Editing a nanobody against a Lentilactobacillus bacteriocin

The target, a bacteriocin from Lentilactobacillus: MKTKTMIATGLLTAGLGLGAVSTTANAASWHKGTPSALRGKWKTKPWTQSGYKYDYRSFISAHKIISEVRGLNGGPSDMAAPTVQHARYKYLGNHLYKFKGTSLGTSPSSCYIKWKSHNHIVIKPWSNNKVFSYYRY

The starting binder, a nanobody (VHH): EVQLVESGGGLVQPGGSLRLSCAASGGTSGSGGWGWFRQAPGKEREFVAAIYSVFGITAYADSVKGRFTISADNSKNTAYLQMNSLKPEDTAVYYCAKDKEDGDDDWGQGTLVTVSS

Predicted structure:
Amino acid sequence: MKTKTMIATGLLTAGLGLGAVSTTANAASWHKGTPSALRGKWKTKPWTQSGYKYDYRSFISAHKIISEVRGLNGGPSDMAAPTVQHARYKYLGNHLYKFKGTSLGTSPSSCYIKWKSHNHIVIKPWSNNKVFSYYRY
Amino acid sequence: EVQLVESGGGLVQPGGSLRLSCAASGGTSGSGGWGWFRQAPGKEREFVAAIYSVFGITAYADSVKGRFTISADNSKNTAYLQMNSLKPEDTAVYYCAKDKEDGDDDWGQGTLVTVSS
């Protein structure tokens, strides 16, 4: 399956895009919103800490990425990274996207997301040097 | 405020090699990717290579594939460009760039590479 958002549209500009022959989408511009192929409900495999089980969940909608850590057996739930409101994105090639926007306040917020398949994405929050596999549900 | 300082440029014969370095200092160290660009006299700046090491992704312009290799050392906050089999057409000022959280790249001042016999 191809997504239209995987067109090599942002490959050349002052951003860290890949070189591209076509400059049409390259207006060095951030696209408003999020790619439709990435929208949906996403969660990680669960993990255990101090006897409680958790997963991370990310909700990608037309203009936001909202994430939480969720307690699965009585532990607390809370907000998590990435949280990107008023989202804009660039396609960086190799199924990699960068998102920018704001957190819950006015602070800048961003992340990278790599598309792997319809049911699998990999998210890197900006401040974390680790990537997380998310699966559609 | 992040500063990027390129080094390693110089004069080299065709077929030779050079290794460029780009060290980031000052400000908040971002976890974003790195890129190299170049600008030859009378031409527009063009993309050379990019790396997003956390994802295991590298990318190259067609004109340098197989000859140039980008790498990064996160512990030193430094990116490198190994340039082999250099041609006169590779003569340019080489700039490094680093992605920032707010979406605008930081850019270095450039280092000159001259390939001539």

The site lay mainly on target strands, where Leu92, Leu96 and Tyr112 sat among Lys98, Lys114 and Lys124, with Trp126 in an adjoining loop. Of the nanobody's three binding loops, CDR1 made hydrogen bonds, CDR2 supplied hydrophobic packing, and CDR3 paired its Asp99 with target Lys98. Numbering runs sequentially along each chain, not by an antibody scheme. All structures and binding outcomes here were predicted by computer rather than measured.

1. What G32N did in CDR1 was greatly boost predicted binding over the starting design. The glycine had only grazed target Tyr112 and Trp126. Asparagine rested against both and hydrogen-bonded to target Lys124 and the Trp126 backbone, while binder Ser29 reached target Asn129 in a shifted pose. A compact amide apparently suited this partly aromatic, partly polar spot. This variant became the current lead.

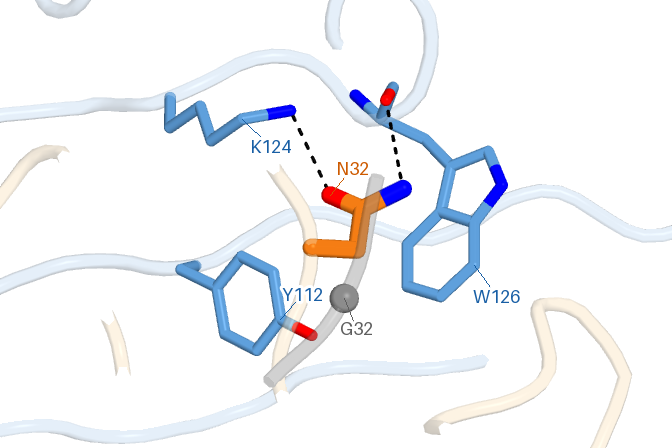
G32N beside target Tyr112, Lys124 and Trp126, with the old side chain gray, the new one orange and target residues blue. In every panel, a dashed line is a polar contact in that particular model; some don't hold up in repeat predictions, and the text doesn't count them.

2. Predicted binding after I57Y, in CDR2, was better than that of the current lead. Isoleucine had touched target Asn94, Leu96 and Lys114. With the pose adjusted, tyrosine lay across target Leu92, Gly93, Asn94 and Leu96 and hydrogen-bonded to the Leu92 backbone. A broad ring with a polar tip probably fitted this patch better. The edit was kept.

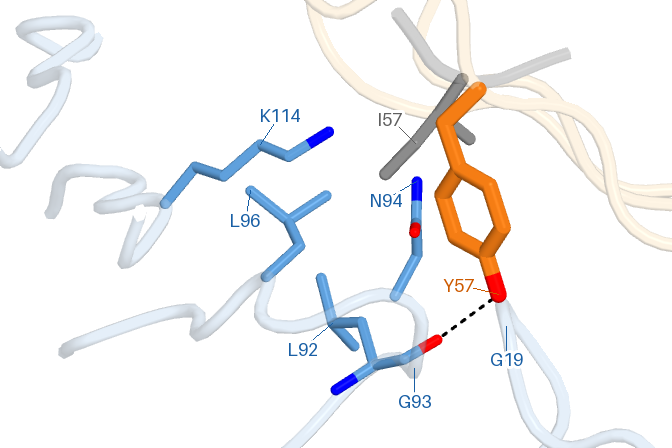
I57Y with target Leu92, Gly93, Asn94, Leu96 and Lys114.

3. The computed effect of E101K, in CDR3, was strongly unfavorable. Glutamate had packed against target Pro108, Ser109, Ser110 and Trp126, whereas lysine held only Trp126 and a backbone hydrogen bond to Ser110. The binder moved, and CDR1 lost bonds to target Lys124 and Asn129. Added positive charge near a lysine-rich surface may have been costly in this sequence context. The lead stayed as it was.

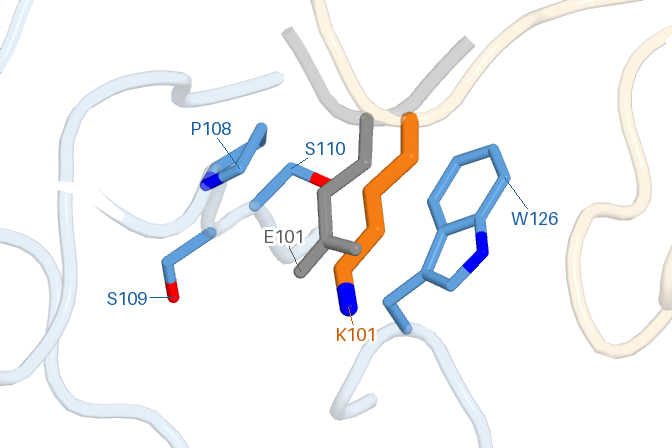
E101K with target Pro108, Ser109, Ser110 and Trp126.

4. G35V, in CDR1, sharply reduced predicted binding. Glycine had brushed target Leu18, and valine found no stable partner. The pose changed, breaking bonds from binder Ser29 to target Asn129 and from binder Asn32 to target Lys124. A branched side chain may have disturbed the base of the loop, and the edit was dropped.

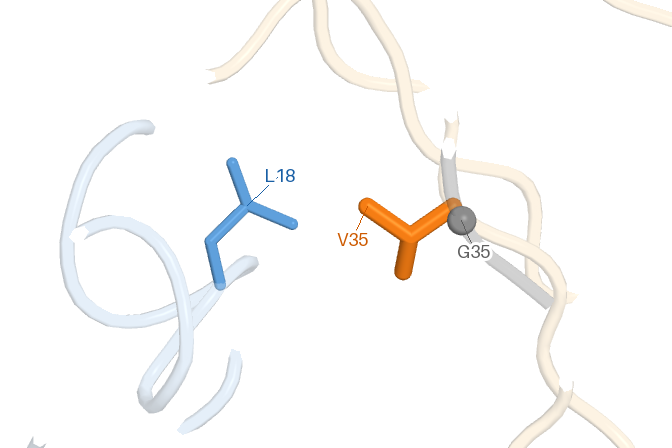
G35V with target Leu18.

5. Modelled binding after G30S+E101K+D105Y, spanning CDR1 and CDR3, was far worse than that of the current lead. In the lead, binder Gly30 had no steady contact, Glu101 lay along target Pro108 to Ser110 and Trp126, and binder Asp105 touched target Leu18. The variant could not be placed reliably, so contacts could not explain the loss. It was set aside.

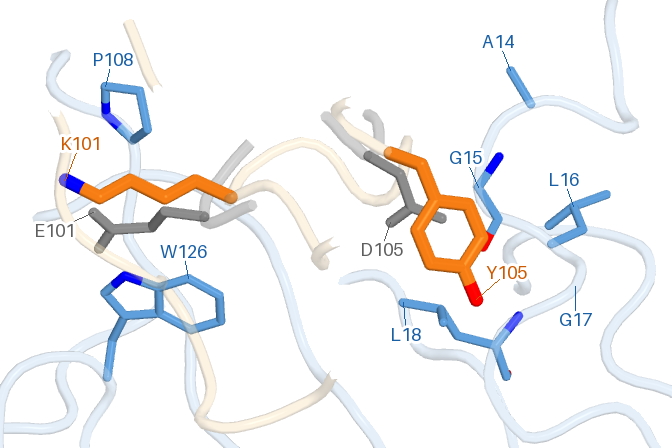
E101K+D105Y laid onto the earlier design's pose, with target Ala14 to Leu18, Pro108 and Trp126.

6. For F55V, in CDR2, the predicted effect was highly unfavorable. Phenylalanine had spanned target Leu96, Tyr112, Lys114, Val122, Lys124 and Val131. No dependable pose emerged with valine, which was probably too small to cover that patch of hydrophobic groups and lysine stems. The binder kept Phe55.

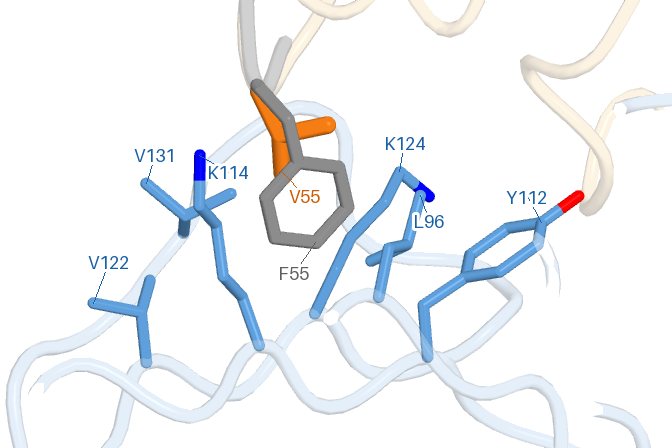
F55V laid onto the earlier design's pose, with target Leu96, Tyr112, Lys114, Val122, Lys124 and Val131.

7. What G56D+E101K+D105Y did, across CDR2 and CDR3, was boost predicted binding. Binder position 56 had no steady contact before or after, and Tyr105 gave up target Leu18. Lys101 retained glutamate's packing but not its bond to target Ser110. In the shifted pose, the binder's Gly103 backbone bonded to target Lys98, and its Asp104 formed a salt bridge with target Lys90. Asp56 may have offset some added positive charge, but no edit could be credited alone. All three entered the current lead, including one that had scored poorly by itself.

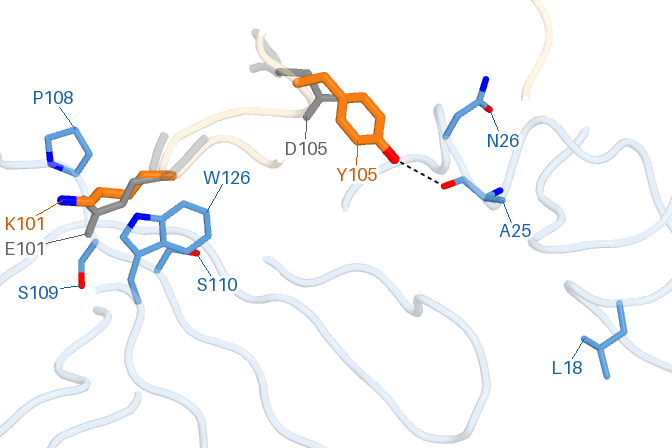
E101K+D105Y with target Leu18, Pro108, Ser109, Ser110 and Trp126.

8. Expected binding after S31T+D99G+D104L, in CDR1 and CDR3, fell far below that of the current lead. Ser31 had hydrogen-bonded to target Lys124 and Asn129, Asp99 had engaged target Lys98, Tyr112 and Trp126, and Asp104 had held target Trp30 and Lys90. The variant had no trustworthy pose and was discarded. Removing two salt bridges was a plausible cause, although the edits were not separated.

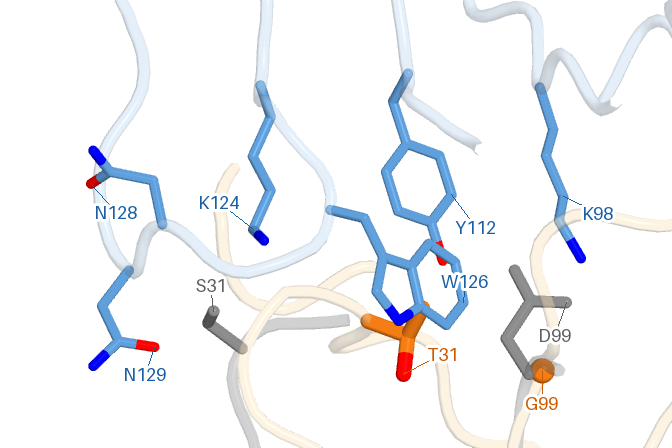
S31T+D99G laid onto the earlier design's pose, with target Lys98, Tyr112, Lys124, Trp126 and Asn129.

9. The modelled effect of G33V, in CDR1, was very unfavorable. Glycine's backbone hydrogen bond to target Tyr112 gave way to valine packing. The binder shifted and gained some contacts, but its Ser29 and Ser31 lost their bonds to target Asn129, and Ser31 also released target Lys124. A side chain here probably obstructed the backbone's close approach. Glycine stayed.

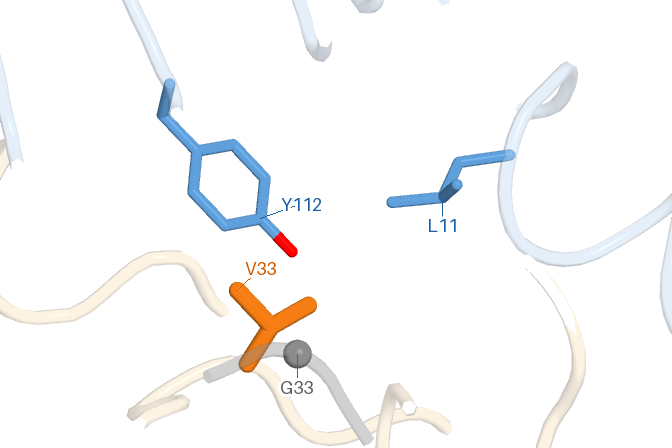
G33V with target Leu11 and Tyr112.

10. D102N, in CDR3, reduced predicted binding. Both residues touched target Pro108, but the pose moved, and the loop lost two backbone bonds to target Lys98 and its salt bridge to target Lys90. Since the side chains are similar in shape, the negative charge may have helped position the loop. The edit was not kept.

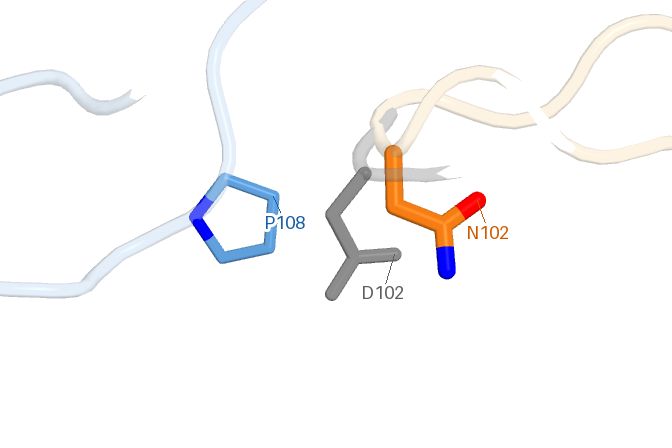
D102N with target Pro108.

11. Computed binding after Y57I, a reversion in CDR2, was much worse than that of the current lead. Isoleucine regained target Lys114 but surrendered target Leu92 and Gly93, including the backbone hydrogen bond. CDR3 also lost contacts as the binder shifted. This supported the value of tyrosine's reach in a second background, and Tyr57 remained.

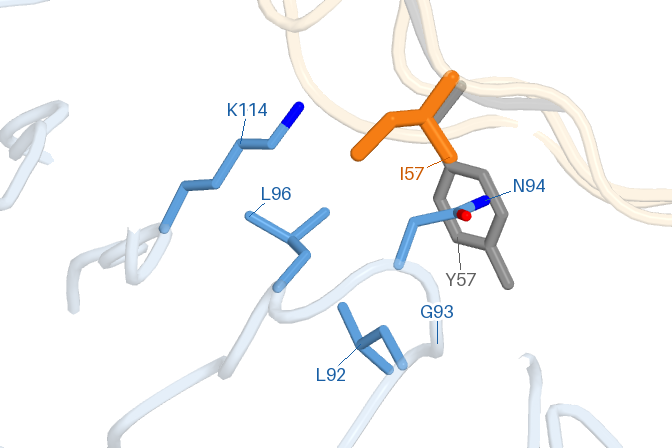
Y57I with target Leu92, Gly93, Asn94, Leu96 and Lys114.

12. For N32W, in CDR1, the predicted effect was strongly unfavorable. Tryptophan touched only target Trp126, losing target Tyr112 and both of asparagine's hydrogen bonds. Binder Ser29 and Ser31 also lost their bonds to target Asn129. The large ring seemed unable to fit this polar network, and the lead was unchanged.

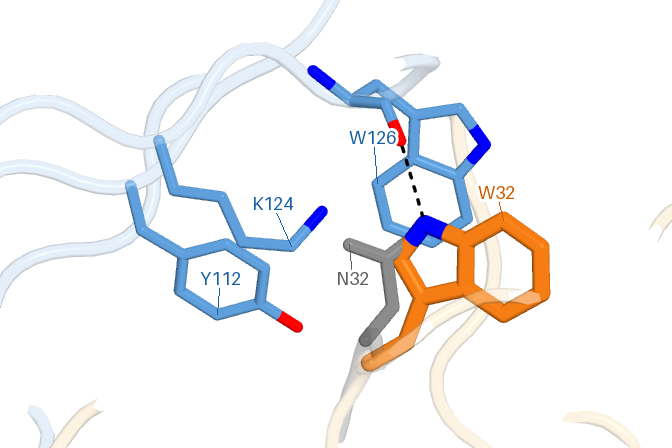
N32W with target Tyr112, Lys124 and Trp126.

13. What N32L did was greatly weaken modelled binding. Leucine lay against target Tyr112 and Lys124 but made neither of asparagine's hydrogen bonds, and the neighboring binder serines lost bonds too. Because leucine is close to asparagine in size, polarity probably mattered here as well as fit. Asn32 was retained.

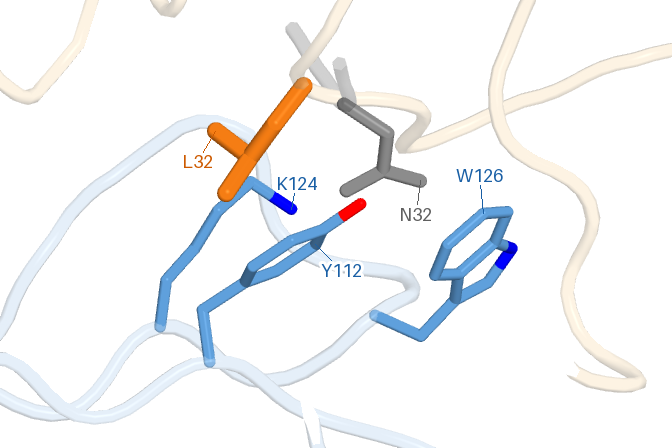
N32L with target Tyr112, Lys124 and Trp126.

14. Predicted binding after K101I, in CDR3, was worse than that of the current lead. Isoleucine preserved contact with target Pro108, Ser109 and Trp126 but not Ser110, and binder Ser31 lost its bond to target Lys124. A shorter, branched chain may have followed this strand less well. Lysine stayed.

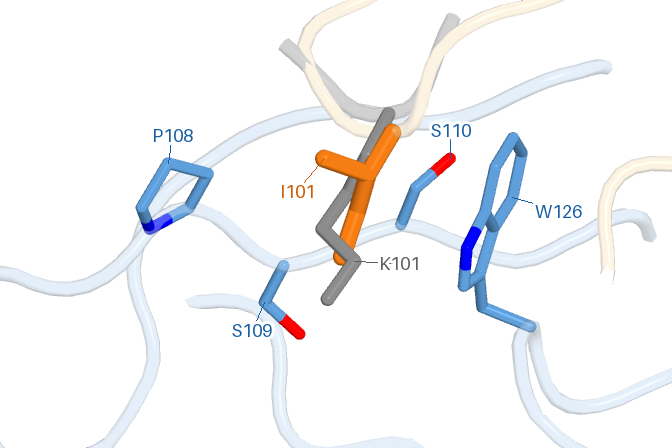
K101I with target Pro108, Ser109, Ser110 and Trp126.

15. The computed effect of Y57D, in CDR2, was highly unfavorable. Aspartate gained a hydrogen bond to target Asn94 and a salt bridge with target Lys114, but left target Leu92 and Gly93. In the altered pose, CDR3 lost bonds to target Lys90 and Lys98. The new polar contacts apparently could not replace tyrosine's coverage, and the edit was dropped.

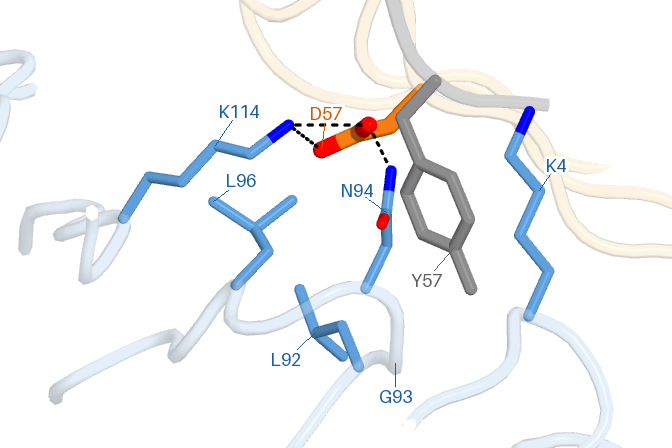
Y57D with target Leu92, Gly93, Asn94, Leu96 and Lys114.

16. G33A, in CDR1, steeply reduced predicted binding. Alanine only skimmed target Tyr112, without glycine's backbone hydrogen bond, and binder Asn32 slipped off the same ring as the pose changed. Together with the valine result, this suggested that even a methyl group was too much here. The edit was not carried forward.

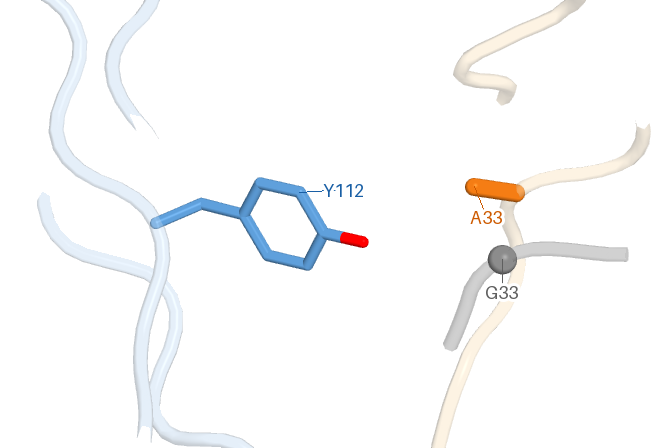
G33A with target Tyr112.

The best design was variant 7, carrying G32N+G56D+I57Y+E101K+D105Y. It was predicted to bind far better than the start, with a confidently modelled interface.

Its sequence: EVQLVESGGGLVQPGGSLRLSCAASGGTSGSNGWGWFRQAPGKEREFVAAIYSVFDYTAYADSVKGRFTISADNSKNTAYLQMNSLKPEDTAVYYCAKDKKDGDYDWGQGTLVTVSS

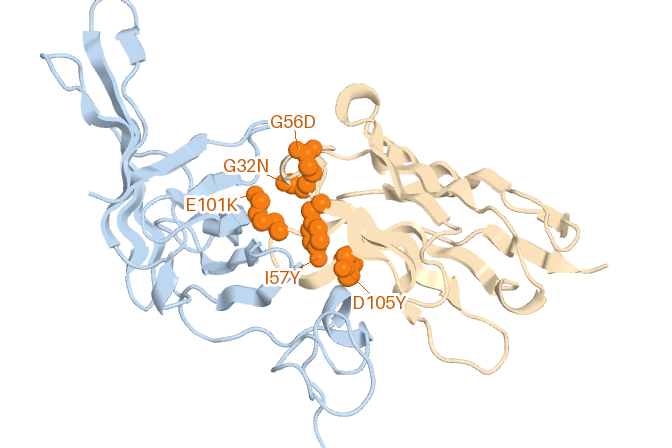
The whole final complex, with the target pale blue, the binder pale orange and side chains that differ from the start as orange spheres.

The predictions favored a close-fitting, polar CDR1: Ser29, Ser31 and Asn32 bonding to the target's Lys124, Trp126 and Asn129 region, with glycines at binder positions 33 and 35. In CDR2 they favored aromatics, with Phe55 covering the patch around target Leu96 and Tyr112, and Tyr57 reaching the target's Leu92 backbone. In CDR3 they favored retaining Asp102, along with Asp99 and Asp104 opposite target Lys98 and Lys90, although those two aspartates were only changed within a combined variant. Binder Lys101 was favored only alongside Asp56 and Tyr105. The changes to avoid, on these predictions, were adding bulk at binder positions 33 or 35, placing a hydrophobic residue at 32, removing the rings at 55 or 57, and stripping the aspartates at 99, 102 and 104.